The target is the Hpt domain-containing protein of Roseovarius bejariae.

Target sequence: MIDWNRVKDLRDEIGADSLQEVVGMFLEEADAEVAGLRDDPRQDALESRLHALKGSALNLGFAQFSEKCQAGETAAAAGAAEQVDIADILASYDTSKAVFLEGLGSVSPA

Starting minibinder sequence: PMSVEEVINEMKESAKQRKGMNLDVVDAIADVFRELDEEGDFTPEAFFEKLRKIYREYRGSDPEDVFNSIILGSSYFKKYAEMLEEEEEERQ

Folding the sequences together gives this model.
């Protein structure tokens, strides 16, 4: 679900305190994108929105969520945007974020 | 002591040696370093506020390259900020 090797590599590069700031910045942007998708799931730009979320998700190590975003992006590109299971994608984000934040405490112990 | 321009040059040289960097983002981060130096406000809050604007500007680009560039800039920000703090302590 989460690529913890990616997270550990980031911590080693920038330090635990800077990791907290970077995670906060990227989660803030991802939360905003997810909130927009939750509010308006049938926008014409669904393909590009899922593409952006996929990239952001990989950067934070959200491997499962990124795969679901890729599947949705592919379907939207084929003209099947109405068939994308946005609720499943949003649930995967919520679960991935919860697992990530819980495990982040273990990667960056006080 | 290392100047802000010396730190910028090290960051840019490091970015050229790495894969998956957006050099335009690195240049924008260099401008942030100059702004923080002029303002005398090398805090994470000030730095990441300016970085957020850069991220928004470049998010239509390859997100992996943009992210990697932000991480590199964050590591050099920490290095320079710590150096400035050590120099201030030595002077007092």
């Amino acid at each position: 679900m989460i690529d913890w090797n990616r997270v550990k590599d980031l911590r080693d590069e920038i330090g635990a305190d800077s990791l907290q700031e970077v995670v906060g910045m990227f989660l803030e942007e991802a939360d905003a994108e997810v909130a927009g998708l939750r509010d308006d799931p049938r926008q014409d730009a669904l393909e590009s929105r899922l593409h952006a979320l996929k990239g952001s998700a990989l950067n934070l190590g959200f491997a499962q969520f990124s795969e679901k975003c890729q599947a949705g992006e592919t379907a939207a590109a084929a003209g099947a945007a109405e068939q994308v299971d946005i609720a499943d994608i949003l649930a995967s984000y919520d679960t991935s974020k919860a697992v990530f934040l819980e495990g982040l405490g273990s990667v960056s112990p006080a | 002591p290392m100047s802000v321009e010396e730190v910028i040059n090290e960051m840019k040289e490091s970015a050229k040696q790495r894969k998956g960097m957006n050099l335009d983002v690195v240049d924008a981060i260099a401008d942030v370093f100059r702004e923080l130096d002029e303002e005398g406000d090398f805090t994470p809050e000030a730095f990441f506020e300016k970085l957020r604007k850069i991220y928004r500007e470049y998010r239509g680009s390859d997100p992996e390259d943009v992210f990697n560039s932000i991480i590199l800039g964050s590591s050099y920000f920490k290095k320079y900020a710590e150096m400035l703090e050590e120099e201030e302590e030595e002077r007092q």

All structures and binding outcomes described here are computed predictions, not measurements.

The first design makes two edits to the starting binder: R to N at position 18, in a loop, and E to G at position 64, in helix 4. R18 forms a salt bridge with target E13, while E64 only grazes target N59. In the prediction, the pair appears to have no effect on binding. Neither new residue keeps a steady contact, which suggests that the original interactions contribute little. The starting binder remains the running best.

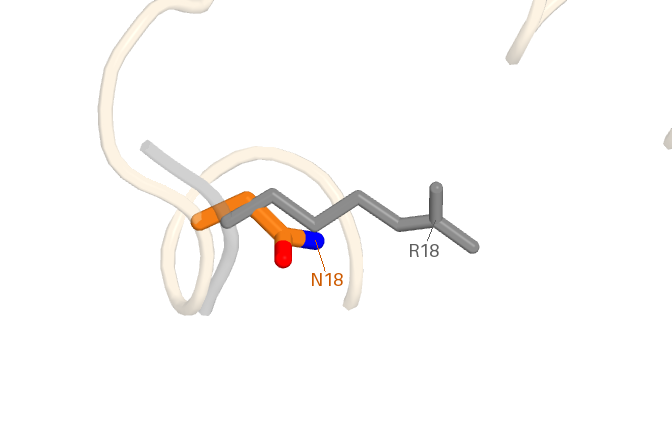
R to N at position 18, with the old binder laid onto the new pose, the old side chain gray and the new one orange; target residues, blue in close-ups, are too distant to be drawn here. Throughout, dashed lines are the polar contacts of just the one model drawn; some don't hold up in repeat predictions, and the text doesn't count them.

The next design changes R to K at position 18, replacing the partner of target E13 with another positive residue. The modelled interface is plausibly as stable as before. K18 makes no lasting contact, so charge alone seems insufficient to hold the salt bridge. The edit is not kept.

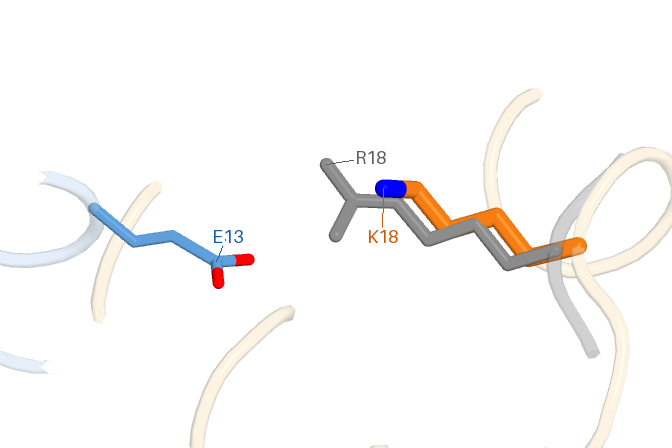
R to K at position 18, shown with target E13.

The edit F to G at position 67 removes an aromatic side chain from helix 4, where it lies against target R6, L10, F26 and N59. The predicted consequence is that binding improves greatly. G67 only brushes target F26 and N59, but its neighbours gain contacts: binder P63 with target A52, binder E64 with target L58, and binder I70 with target V22. Binder I71 gives up target E13 and I14. A likely reading is that the ring, for all its contacts, prevents the rest of the helix from seating well. This design becomes the running best.

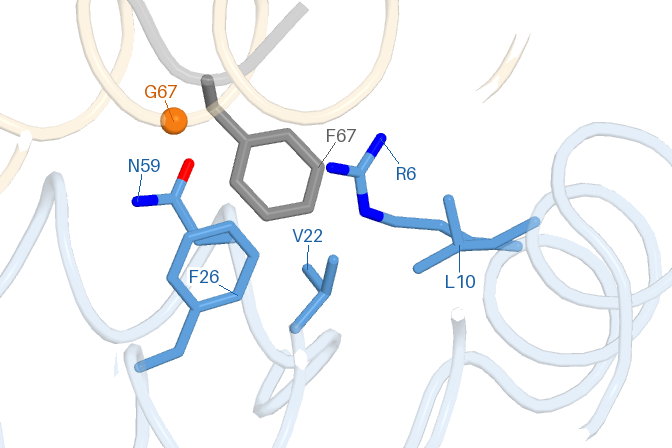
F to G at position 67, shown with target R6, L10, V22, F26 and N59.

On this new background, R to M at position 18 puts an uncharged, flexible side chain in place of the arginine paired with target E13. Predicted binding appears unaffected. M18 finds no steady partner, and binder E64 loses its contact with target L58. The loop evidently does not need a positive charge here, and the running best stands.

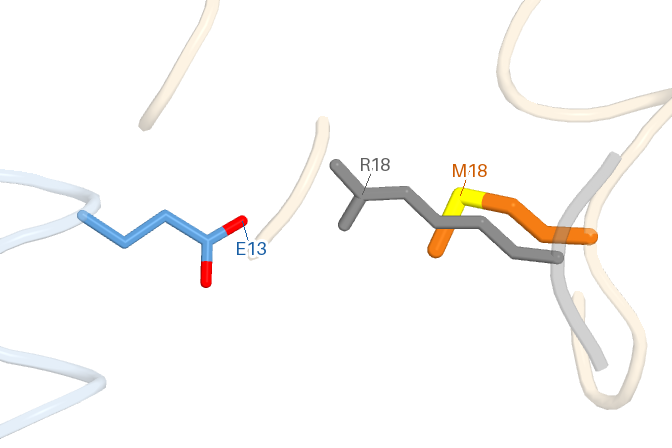
R to M at position 18, shown with target E13.

The edit I to Y at position 71 enlarges a helix 4 residue that rests on target L10 and F26. The computed interface is plausibly as stable as before. Y71 keeps both contacts, adds target I14 and V22, and forms a hydrogen bond to the backbone of target N59. The contacts do not explain why this wider reach brings no gain. I71 is retained.

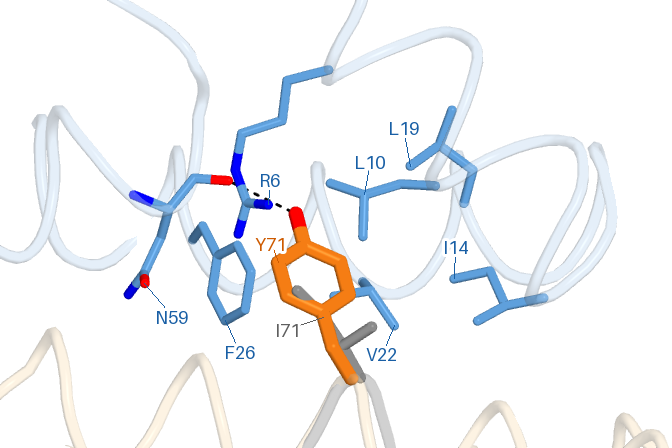
I to Y at position 71, among target residues including L10, I14, V22, F26 and N59.

Also in helix 4, P to R at position 63 replaces a proline that touches target A52 and G55 and makes a backbone hydrogen bond to target N59. Here binding is predicted to improve. R63 stays against target A52 and G55, without the hydrogen bond. Binder R56 gains a salt bridge with target E29, and binder I70 trades target V22 for M25, while binder L51 and R59 lose their packing against target M25 and E29, respectively. A positive side chain may suit the nearby acidic target residues E29 and E33, although R63 forms no salt bridge itself. The edit is carried into the running best.

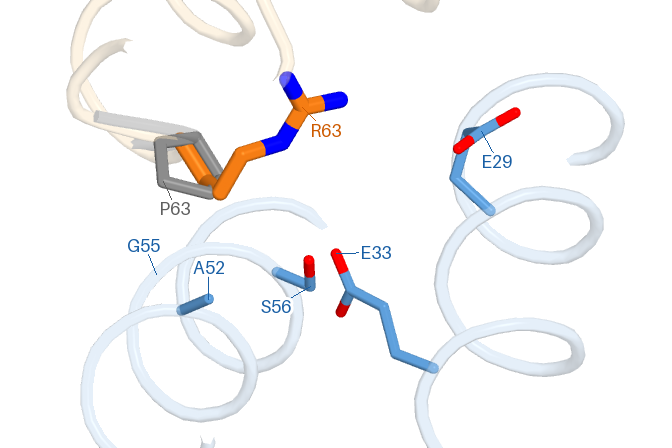
P to R at position 63, shown with target E29, E33, A52, G55 and S56.

The edit R to L at position 18 exchanges the loop's salt bridge partner for target E13 for a branched hydrophobic residue. This appears to leave modelled binding where it was. L18 has no persistent contact with the target, further evidence that the bridge is dispensable. Exposed ion pairs often contribute little, because water already solvates both charges well. The edit is set aside.

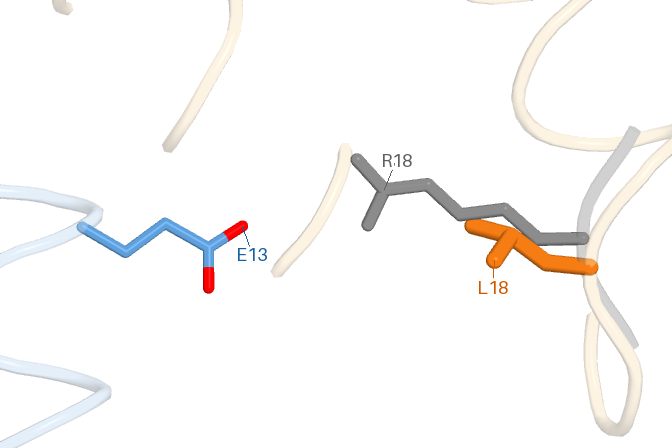
R to L at position 18, shown with target E13.

Another design combines K to E at position 53, in helix 3, with E to N at position 82, in helix 4. Neither original residue engages the target. The predicted interface is plausibly just as stable after these edits. E53 and N82 also stay out of contact, probably explaining why one charge can be reversed and another removed. Neither edit is kept.

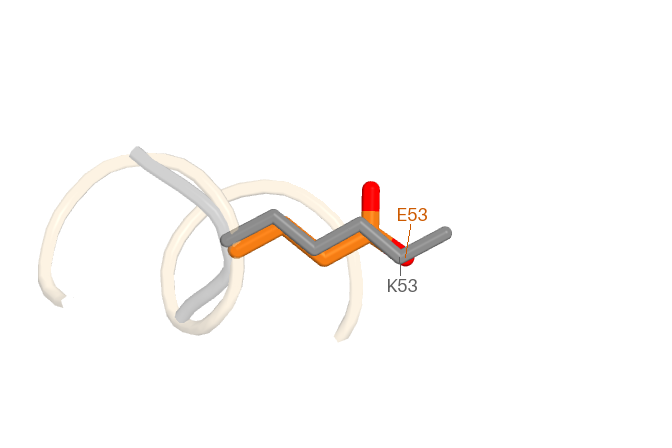
K to E at position 53, with no target residue near enough to draw.

The edit D to A at position 65 removes a helix 4 carboxylate that has no regular partner on the target. The computed result is that binding holds. A65 makes no steady contact either, and alanine's general preference for helices brings no evident benefit. The running best is unchanged.

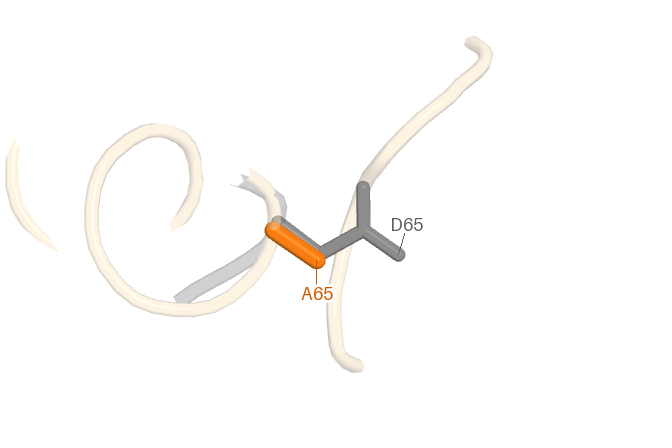
D to A at position 65, with no target residue in drawing range.

The edit G to L at position 67 returns a hydrophobic side chain to the place where helix 4 lightly meets target F26 and N59. In the model, it appears to impair binding. L67 presses against target S56, and binder N68 gains a hydrogen bond to target N59. However, binder Y55 loses target F26, and the salt bridges from binder R18 and R56 to target E13 and E29, respectively, disappear. Since both leucine and phenylalanine fare worse than glycine, bulk here probably disturbs the surrounding fit. G67 stays.

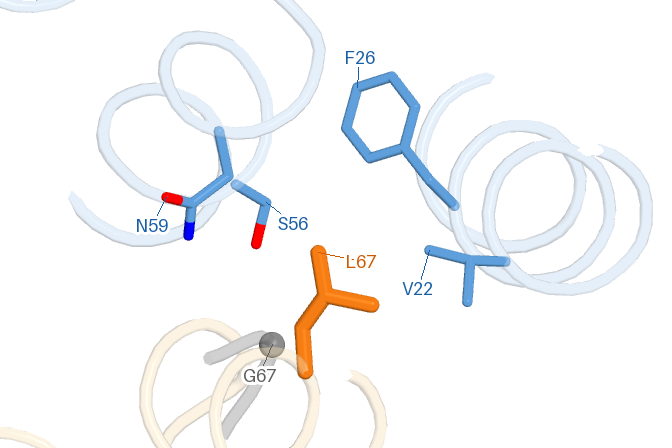
G to L at position 67, shown with target V22, F26, S56 and N59.

In the loop at the binder's N terminus, M to E at position 2 replaces a residue that has no settled contact with the target. The modelled interface is plausibly no more or less stable. E2 is likewise unengaged, and a new hydrogen bond between binder N68 and target N59 comes with no apparent advantage. The edit is dropped.

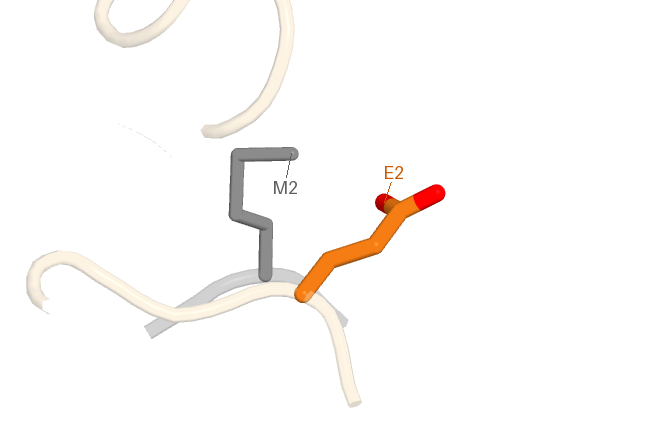
M to E at position 2, with no target residue close enough to show.

The edit I to D at position 70 introduces a negative charge where helix 4 lies against target M25 and F26. Predicted binding worsens greatly. The binder can no longer be placed on the target with confidence, so no contacts can be assigned to D70. The likely cause is the loss of hydrophobic packing, together with the cost of stripping water from a carboxylate beside two nonpolar side chains. The running best keeps I70.

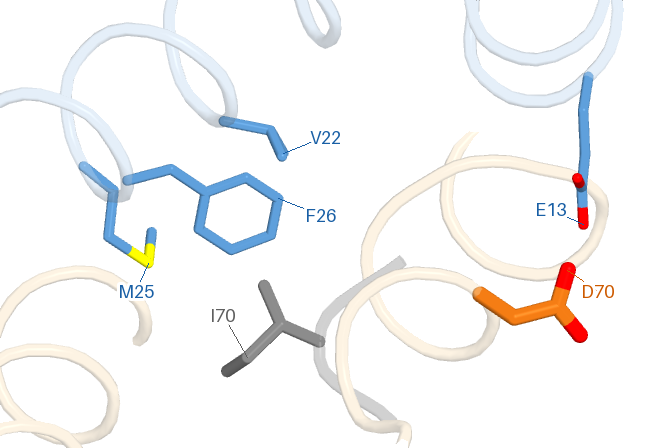
I to D at position 70, with the variant laid onto the earlier design's pose beside target E13, V22, M25 and F26.

The next design pairs P to L at position 44, in helix 3, with S to K at position 75, in helix 4. P44 has no stable contact, whereas S75 touches target E13. Together the edits appear to improve predicted binding. L44 lies along target D17, S18 and E21, and K75 remains against target E13. Leucine may extend the contact surface, and lysine may complement the glutamate's charge, but neither edit is tested alone, so the credit cannot be divided. Both enter the running best.

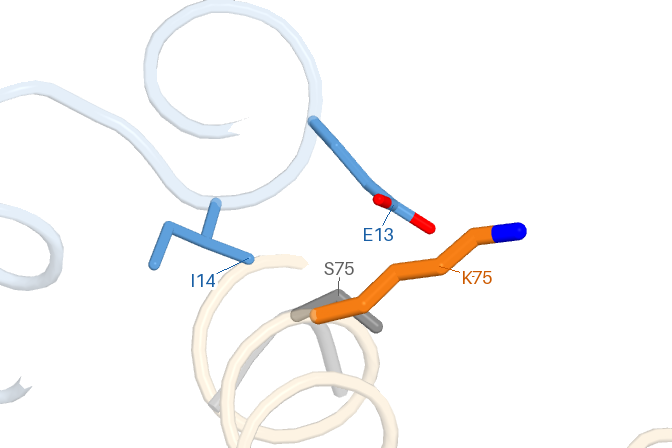
S to K at position 75, shown with target E13 and I14.

The edit Y to M at position 55, in helix 3, comes with S to A at position 74, in helix 4. Y55 sits against target M25, F26 and E29, and S74 against target I14. The computed interface is plausibly as stable as that of the running best. Both replacements keep those partners. Binder R63 gains contact with target E33, while binder R56 loses its salt bridge to target E28, and binder E64 and I70 part from target G55 and F26, respectively. Methionine seems able to cover the same surface as the ring, at least in this pairing. Neither edit is adopted.

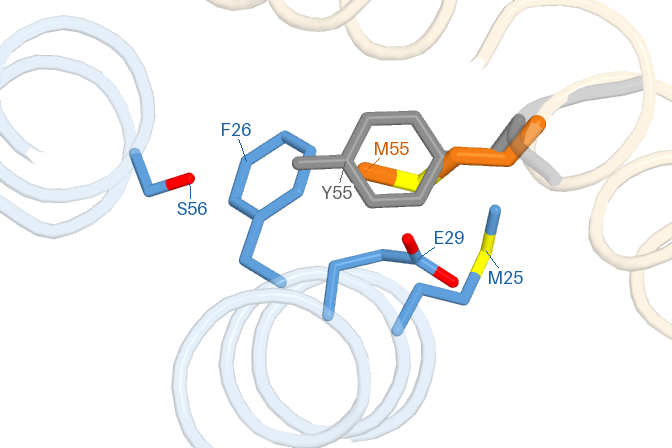
Y to M at position 55, shown with target M25, F26, E29 and S56.

A further design joins K to R at position 16, in helix 1, with Y to F at position 58, in helix 3. Neither residue is in sustained contact with the target. Binding is expected to hold. R16 and F58 also stay clear of the interface, where they presumably have little influence, and the running best does not change.

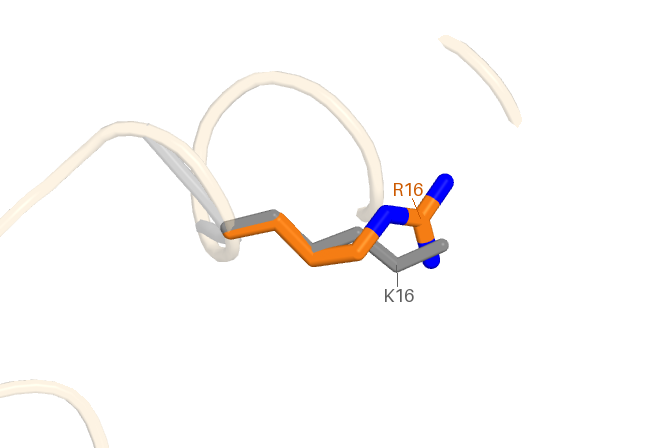
K to R at position 16, with no target residue near enough to appear.

The edit R to Y at position 63 puts a neutral aromatic ring where helix 4 meets target A52 and G55. It appears to weaken binding in the prediction. Y63 touches target E29 and G55 and makes a backbone hydrogen bond to target N59, which also gains a hydrogen bond with binder Y55. Binder D62 loses its hydrogen bond to target H51, and binder E64 loses target G55. Proline and tyrosine both make that backbone bond and both trail arginine, so positive charge or flexibility may matter more here. R63 is retained.

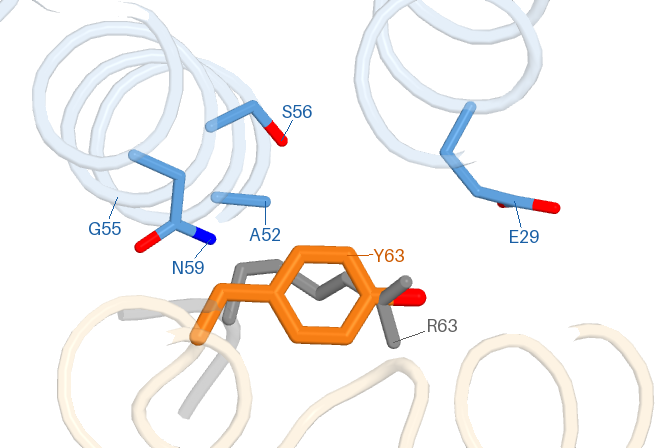
R to Y at position 63, shown with target E29, A52, G55, S56 and N59.

One residue along, E to H at position 64 replaces a glutamate resting on target G55 and L58. The modelled interface plausibly keeps its stability. H64 touches the same two residues, suggesting that this contact does not depend on a negative charge. The running best keeps E64.

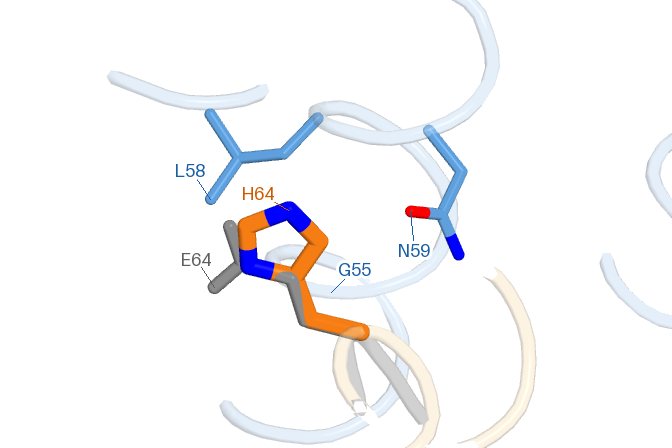
E to H at position 64, shown with target G55, L58 and N59.

The edit S to V at position 74 makes the helix 4 residue touching target I14 larger and more hydrophobic. The computed consequence is that binding worsens. V74 still meets target I14. Binder K78 leaves target G15 for a salt bridge with target D17 and a hydrogen bond to target S18, while binder L44 and I70 lose target E21 and F26, respectively. Alanine is tolerated here alongside the edit at position 55, so the difficulty is probably valine's branched bulk, which may crowd the site or sit poorly in the helix. S74 stays.

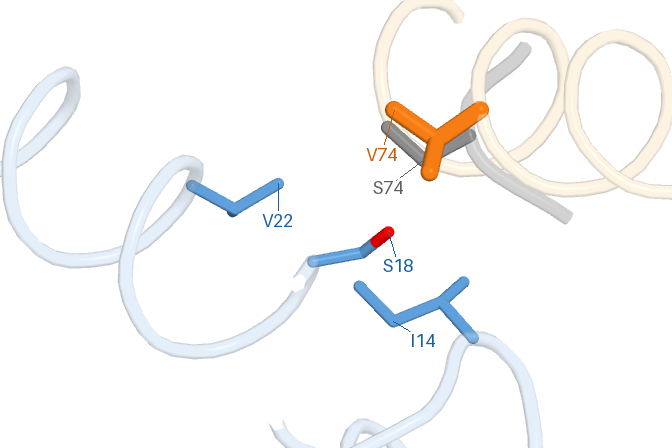
S to V at position 74, shown with target I14, S18 and V22.

The edit K to R at position 75 changes the positive helix 4 side chain lying against target E13. It appears to make no difference to predicted binding. R75 keeps the contact and adds a salt bridge with the same glutamate. As at binder position 18, a bridge to target E13 seems to count for little, and the edit is not kept.

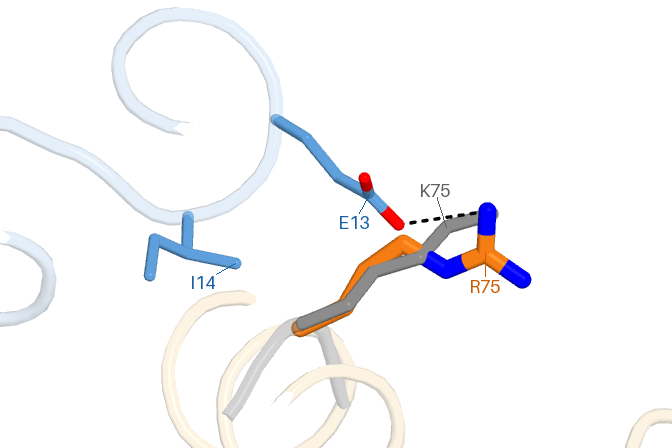
K to R at position 75, shown with target E13 and I14.

The best design overall carries P to L at position 44, P to R at position 63, F to G at position 67 and S to K at position 75. It is predicted to bind far better than the starting binder, and its interface is modelled with confidence.

Final sequence: PMSVEEVINEMKESAKQRKGMNLDVVDAIADVFRELDEEGDFTLEAFFEKLRKIYREYRGSDREDVGNSIILGSKYFKKYAEMLEEEEEERQ

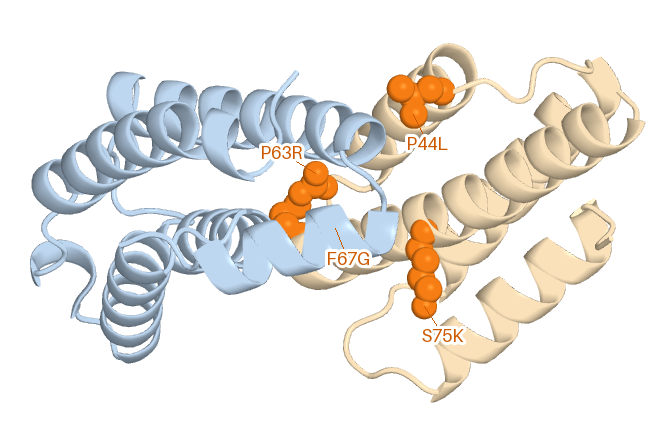
The whole final complex, with the target pale blue, the binder pale orange and the side chains that differ from the start as orange spheres.

The predictions favor a binder that lays helices 3 and 4 across the target's nonpolar surface around V22, M25 and F26. The clearest preferences are a hydrophobic side chain at binder position 70, against target M25 and F26, and glycine at position 67, which seems to let its neighbours settle. Binder F48, Y55 and I71 extend this packing, with methionine apparently acceptable at 55 and tyrosine at 71. Binder position 74, beside target I14, is best kept small.

Around this core, the predictions favor arginine at binder position 63, over target A52 and G55, and the combination of leucine at 44 with lysine at 75. Binder R52, R56 and R59 pair with the acidic row of target E21, E28 and E29, although their individual worth is untested. Binder positions 18 and 64 are permissive, and neither salt bridges to target E13 nor the edits away from the interface offer a predicted gain. The changes to avoid are a negative charge at binder position 70, a bulky side chain at 67, proline or tyrosine at 63, and a branched residue such as valine at 74.